The target is a Rieske (2Fe-2S) protein from the Bacteroidota/Chlorobiota group, possibly a single domain of it.

Target sequence: MMNEATQKLCKVTELHESEGKRFIVNGEDIAVFKVGEKIHAIGNICPHQHAAAIYTGFIEDGHVYCPIHGWRFDLETGQKDSGNRGLKIYPVEIKNGHVWVTVENEEPHWKW

Starting nanobody, numbered sequentially along the chain: EVQLVESGGGLVQAGGSLRLSCVASGINLSKNMNAWYRQPPGNERDWVATIVKEFTYYADSVKGRFTVSRDNAKNTLYLQMNSLEPEDTATYYCWDPKGRIWGQGTLVTVSS

A model of the two together, with the target as the first chain:
């Protein structure tokens, strides 16, 4: 069995334009946003102060702004500013009116 | 054009209170993330507080003493500062991510 978890998060109709929702999926803290017709799942922990605040952030020009220190991240790539990786991007699927996210795991540390 | 104008700074004794205002024009604060920053003499700007949607966030150094708020009808951001300490001495700036602009600042001096 793969070390991935695909989990149902919510109905698409529960997501409102540019509003974030927070989900804990397989130990991952995830922020989910609807922007236009696209749904994004991005890491919710702001790397600057390790605060679980991205889901409350402001959306503009395909980016989410962390409310702490104003860092911004590309919703498609997770990159902070030009070229730097900032936040993880999670695959999203829409099935039967529901939003599903896939969380990939590496092999557990306790595995030899 | 987008402008942010801070006011309400001044000289105050330790333990005192001040209320700062930031009036915005050319942008609607009610839909934005807005923040207060401060620059102590000879130092870099430090984040103080953010309001975004219904969420507020505070730097540890000001929690319990400062309150950020917004009056959407007046397009004005506020910072209520209580129990002021000499270490709060700084020029205070408001910030808006949509215009990526700063106000001109208002000086707060806290005497012992």
């Amino acid at each position: 069995m793969m070390n991935e978890a695909t989990q149902k998060l919510c109905k698409v109709t529960e997501l409102h334009e540019s509003e974030g929702k927070r989900f804990i999926v397989n130990g991952e803290d995830i922020a989910v946003f609807k922007v236009g017709e696209k749904i994004h799942a991005i890491g919710n922990i702001c790397p600057h102060q390790h605060a679980a605040a991205i889901y409350t952030g402001f959306i503009e020009d395909g980016h989410v702004y962390c409310p702490i220190h104003g860092w911004r991240f590309d919703l498609e790539t997770g990159q902070k500013d030009s070229g730097n990786r900032g936040l993880k991007i999670y695959p999203v699927e829409i099935k039967n009116g529901h939003v599903w996210v896939t969380v990939e795991n590496e092999e557990p540390h306790w595995k030899w | 054009e987008v402008q942010l104008v801070e006011s309400g700074g001044g000289l105050v004794q330790a333990g005192g209170s001040l209320r700062l205002s930031c009036v915005a024009s050319g942008i609607n604060l009610s839909k934005n993330m807005n923040a207060w920053y401060r620059q102590p003499p000879g130092n870099e700007r430090d984040w103080v507080a953010t309001i975004v949607k219904e969420f507020t966030y505070y730097a540890d150094s000001v929690k319990g003493r400062f309150t950020v708020s917004r009056d959407n009808a007046k397009n004005t951001l506020y910072l209520q500062m209580n129990s002021l300490e000499p270490e709060d001495t700084a020029t205070y700036y408001c910030w808006d991510p949509k215009g990526r602009i700063w106000g001109q600042g208002t000086l707060v001096t806290v005497s012992s």

Every structure and binding effect described here is a computational prediction, not a measurement.

What happens when the binder takes T to A at position 50, F to P at position 55 and P to L at position 97? T50 hydrogen-bonds to the backbone of target P67, F55 rests against target Y55 and T56, and P97 meets target Y65.

Result: Affinity is expected to fall sharply, and no reliable pose emerges. Alanine lacks threonine's hydroxyl and proline lacks an aromatic ring, but no single mutation can be blamed. The starting design remains the parent, the design each step builds on.

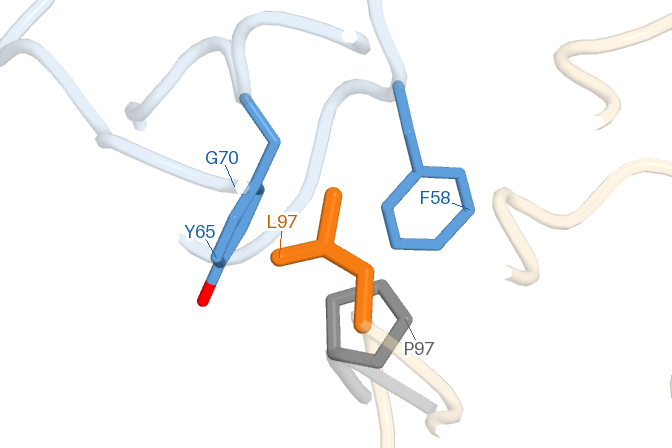
P to L at position 97, overlaid on the parent's pose near F58, Y65 and G70, with the old side chain gray, the new one orange and target residues blue. Each close-up shows one of several predicted models, with close polar atoms joined by dashes; the text goes by what most predictions agree on, which may be fewer bonds.

How about K to R at position 53 with P to T at position 97? K53, in CDR2, only brushes target S18 to G20, T56 and G57, while P97, in CDR3, contacts target Y65.

Result: The pair is expected to enhance affinity and becomes the parent. R53 lies against target E19 and hydrogen-bonds to the T56 backbone, while T97 reaches both F58 and Y65. These gains apparently outweigh the loss of binder Y37's hydrogen bond to target H69 and binder W95's contact with G70.

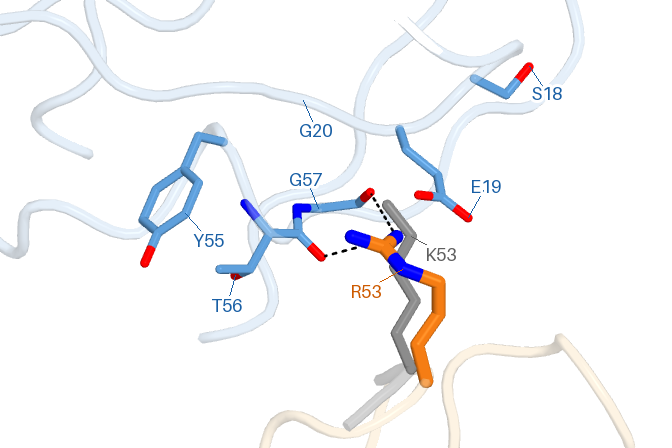
K to R at position 53, near target E19, T56 and G57.

What follows from R to S at position 53 and R to E at position 100? R53 holds those new contacts, while R100, in CDR3, sits near the like charge of target R72.

Result: A large reduction in affinity is expected. Neither new residue keeps a stable contact, and binder K98 leaves target F58. Serine is probably too short to replace arginine, and glutamate finds no salt bridge with R72.

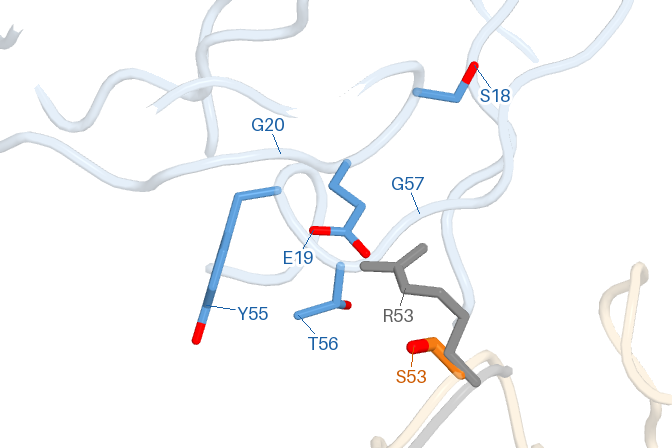
R to S at position 53, near target E19, T56 and G57.

And R to K at position 53 with R to I at position 100? The outgoing arginines again sit by target E19 and T56, and by target R72, respectively.

Result: This too is expected to reduce affinity greatly. K53 hydrogen-bonds to the backbone of target G57 but gives up the E19 contact, I100 finds no lasting partner, and binder K98 loses F58. Arginine's broad guanidinium group may suit position 53 better, though position 100 could also be responsible.

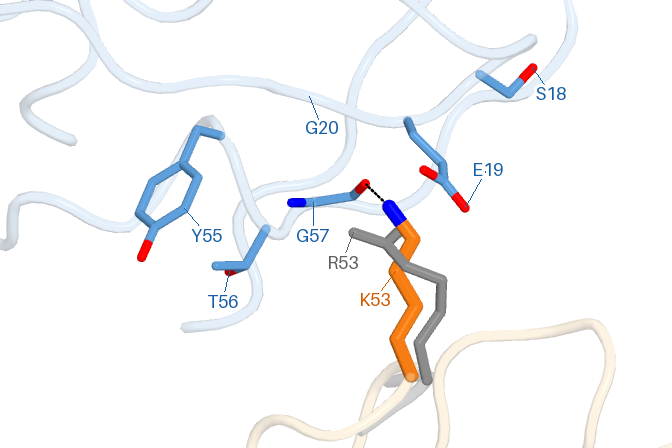
R to K at position 53, near target E19, T56 and G57.

What does Y to W at position 57 do? This CDR2 tyrosine lies against target A53, P67 and I68 and hydrogen-bonds to T56.

Result: The mutation is expected to enhance affinity and is carried forward. W57 keeps all those interactions and also presses against T56. The larger indole probably covers this mostly nonpolar patch more fully while still offering a hydrogen-bond donor.

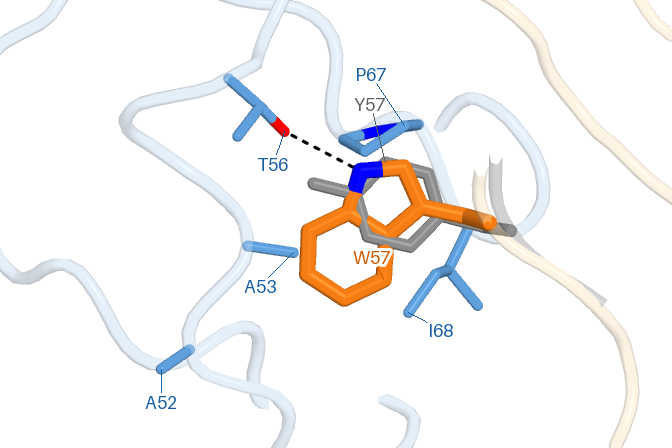
Y to W at position 57, among target A52, A53, T56, P67 and I68.

What comes of R to Q at position 100 alone? The arginine's only notable neighbor is the similarly charged target R72.

Result: Expected affinity drops. Q100 just grazes target Y65. Binder R53 gains a hydrogen bond to the G57 backbone, and binder K98 trades its F58 contact for a salt bridge with E60. Losing F58 may matter, but the contacts do not clearly explain the decline.

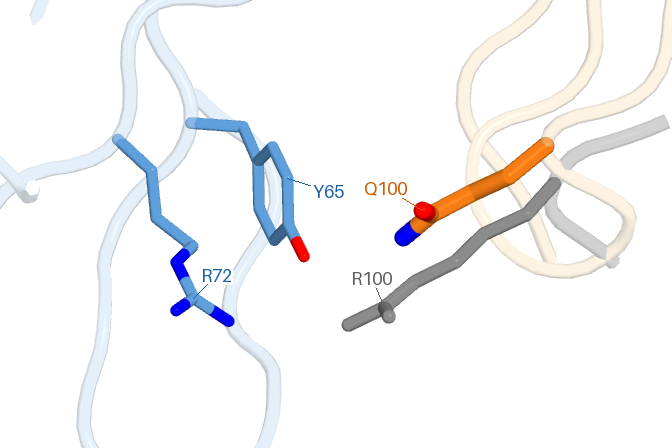
R to Q at position 100, near target Y65 and R72.

How do N to M at position 34 and K to R at position 98 fare? N34, in CDR1, has no consistent target contact, and K98, in CDR3, leans on target F58.

Result: Together they are expected to reduce affinity. R98 keeps F58 and adds a salt bridge with E60, while M34 stays off the target. The contacts don't explain the loss, which might arise within the nanobody.

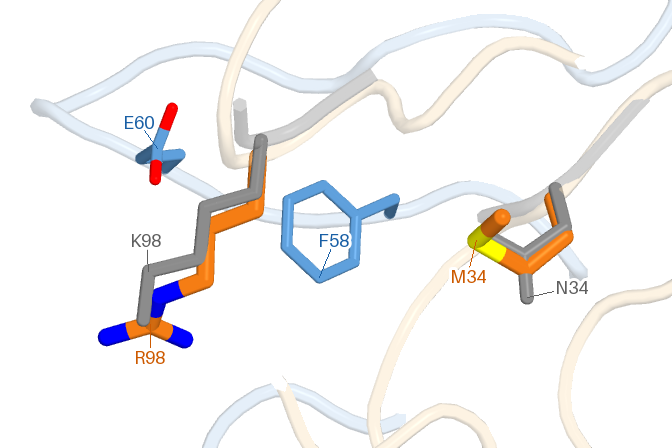
K to R at position 98 and N to M at position 34, with target F58 and E60.

What about F to W at position 55, T to R at position 97 and K to R at position 98? F55 contacts target Y55 and T56, T97 contacts F58 and Y65, and K98 contacts F58.

Result: The trio is expected to reduce affinity. W55 and R97 keep the same partners, but R98 only skims F58 and E60, and binder M33 loses target Y65 and C66. The bulkier side chains may shift the fit.

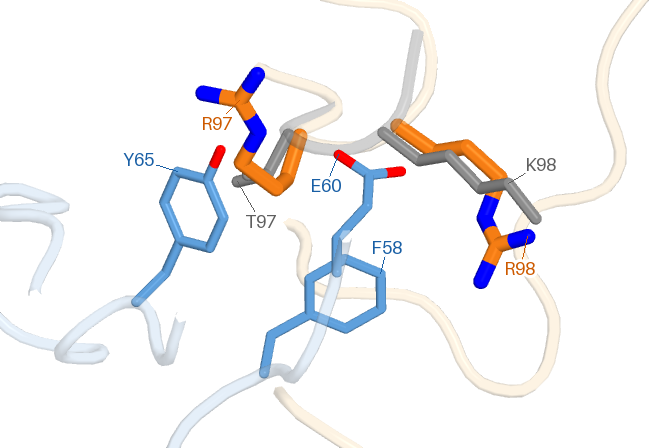
T to R at position 97 and K to R at position 98, near target F58, E60 and Y65.

What is the effect of F to L at position 55? This CDR2 ring spans target Y55 and T56.

Result: A steep fall in affinity is expected. L55 reaches only Y55, and the interface rearranges. Despite some new contacts elsewhere, binder M33 loses Y65 and C66, and binder T50 loses its hydrogen bond to P67. The flat ring likely helps seat the whole nanobody.

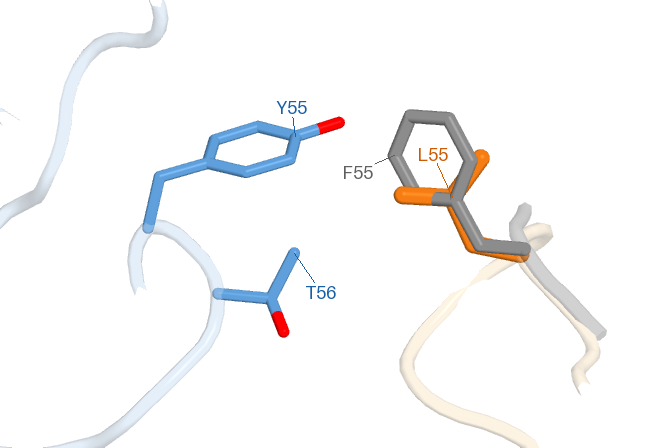
F to L at position 55, near target Y55 and T56, with the old binder overlaid on the new pose.

What does K to R at position 98 do by itself? The lysine rests against target F58.

Result: Expected affinity is essentially unchanged, so the parent stays. R98 swaps F58 for a salt bridge with E60, apparently an even trade. This suggests that the earlier losses involving R98 depended on its companion mutations.

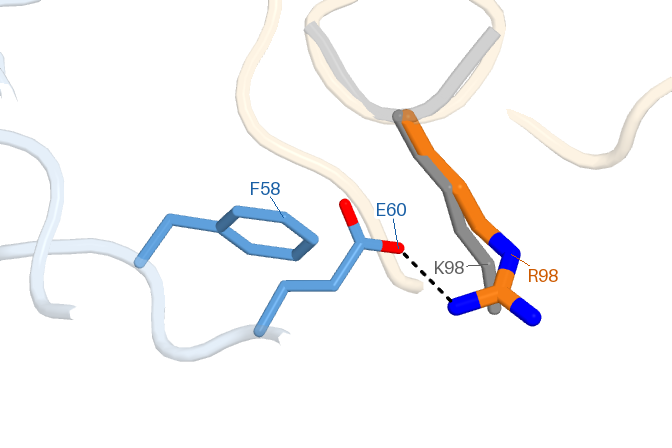
K to R at position 98, beside target F58 and E60.

How does the design respond to T to L at position 50, F to W at position 55 and T to S at position 97? T50 hydrogen-bonds to target P67, F55 meets Y55 and T56, and T97 meets F58 and Y65.

Result: These mutations are expected to reduce affinity severely, leaving no dependable pose. As in the first step, position 50 loses its hydroxyl, a plausible cause that neither step isolates.

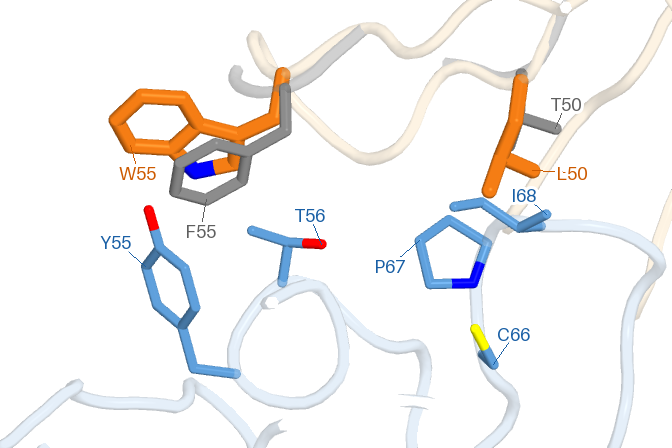
F to W at position 55 and T to L at position 50, overlaid on the parent's pose near target Y55, T56 and P67.

What happens with N to T at position 32, G to S at position 99 and R to Q at position 100? N32, in CDR1, lightly touches target F58, G99 has no regular contact, and R100 lies near target R72.

Result: The combination is expected to enhance affinity and becomes the parent. T32 settles against F58, S99 stays off the target, and Q100 grazes Y65. Binder R53 hydrogen-bonds to the G57 backbone, and binder K98 forms the E60 salt bridge while keeping F58. Since Q100 alone was unfavorable, the benefit presumably needs T32, S99 or both.

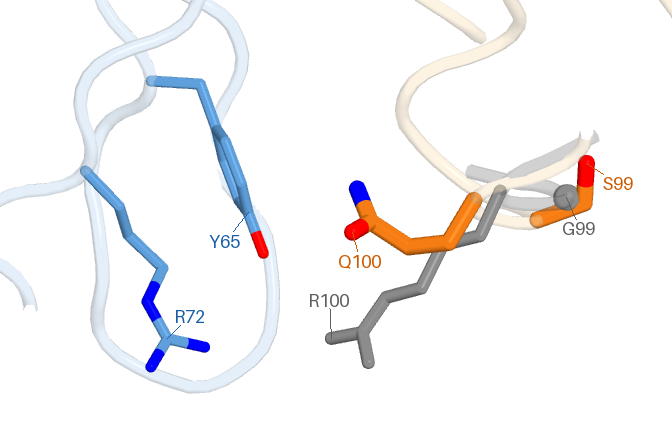
R to Q at position 100 and G to S at position 99, near target Y65 and R72.

What about M to E at position 33? This CDR1 methionine nestles among target F58, Y65, C66 and P67.

Result: Glutamate is expected to reduce affinity drastically, and the complex cannot be placed reliably. Burying a charge in this nonpolar patch probably costs too much in lost hydration.

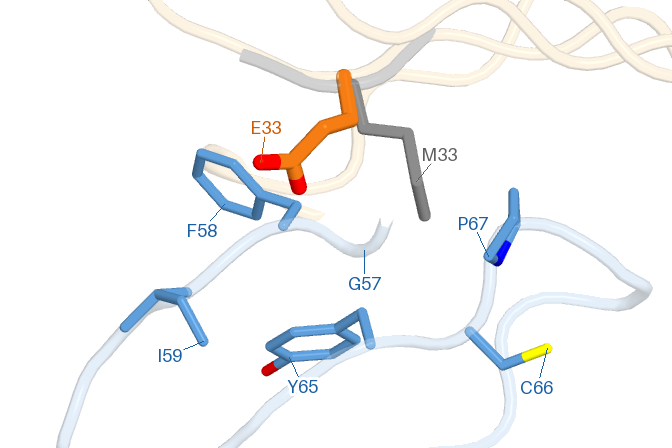
M to E at position 33, overlaid on the parent's pose among target F58, Y65, C66 and P67.

How do T to W at position 32, V to H at position 52 and R to N at position 53 fare? T32 contacts target F58, V52 skims T56 to F58 and P67, and R53 engages E19 and the G57 backbone.

Result: Expected affinity plunges, with no trustworthy pose. Tryptophan and histidine may crowd the area around F58, and asparagine lacks arginine's reach, but their effects cannot be separated.

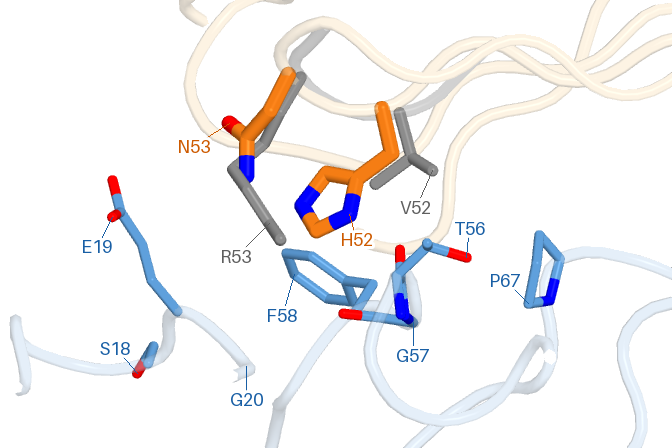
V to H at position 52 and R to N at position 53, near target E19, T56, G57 and F58.

What follows from W to Y at position 57, K to R at position 98 and Q to G at position 100? W57 covers target A53, T56, P67 and I68, K98 engages F58 and E60, and Q100 brushes Y65.

Result: The set is expected to reduce affinity. Y57 and R98 keep the same partners, but G100 makes no lasting contact and binder R53 loses its hydrogen bond to G57. The decline fits the earlier preference for tryptophan, though glycine may also loosen CDR3.

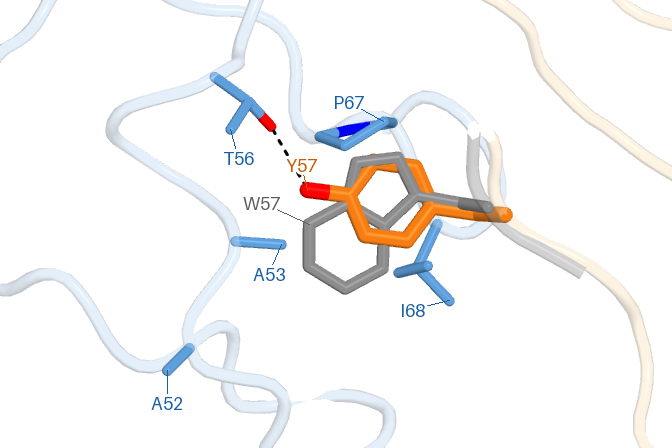
W to Y at position 57, among target A53, T56, P67 and I68.

And K to R at position 98 alone, on this parent? The lysine now both contacts target F58 and forms a salt bridge with E60.

Result: No appreciable change in affinity is expected, and the lysine stays. Arginine makes the same two interactions, so either long, positive side chain seems to serve.

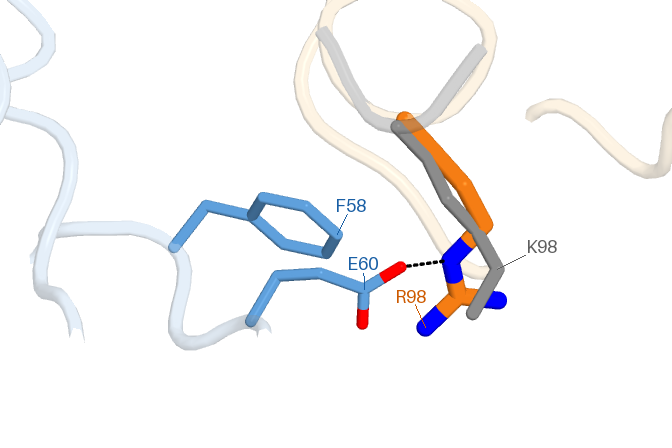
K to R at position 98, with target F58 and E60.

The best design overall is this last parent, which carries T32, R53, W57, T97, S99 and Q100. It has a confidently modelled interface and is expected to bind far more tightly than the starting nanobody.

Final sequence: EVQLVESGGGLVQAGGSLRLSCVASGINLSKTMNAWYRQPPGNERDWVATIVREFTWYADSVKGRFTVSRDNAKNTLYLQMNSLEPEDTATYYCWDTKSQIWGQGTLVTVSS

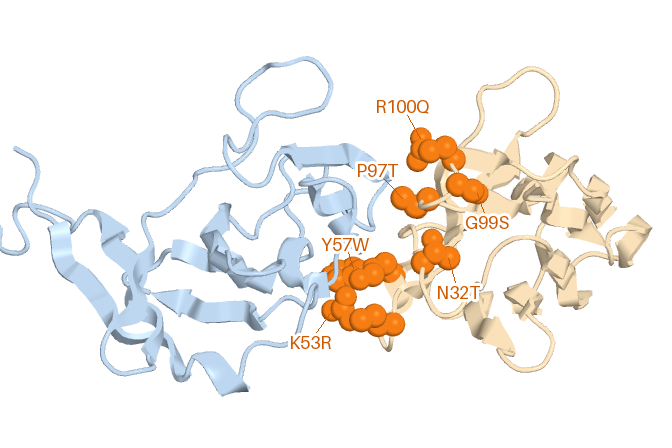
The final complex, with the target pale blue, the binder pale orange and side chains that differ from the start as orange spheres.

For this target, the predictions favor a nonpolar and aromatic core. Binder M33 sits among target F58, Y65, C66 and P67, F55 spans target Y55 and T56, and W57 covers A53, T56, P67 and I68. Framework W47, never varied, meets target I68 and H69.

Around that core, they favor keeping threonine at binder position 50 to hydrogen-bond to the P67 backbone, and a long, positive side chain at 98 to reach target F58 and E60. Arginine at 53, by target E19 and G57, and compact threonines at 32 and 97, against F58, also appear useful, though each arrived with other mutations.

The predictions argue against a negative charge at binder position 33, leucine in place of the ring at 55, and combinations that shorten 53 or remove the hydroxyl at 50. Removing the like charge at position 100 is not enough by itself, and a new salt bridge at 98 offers no expected gain when it costs the contact with target F58.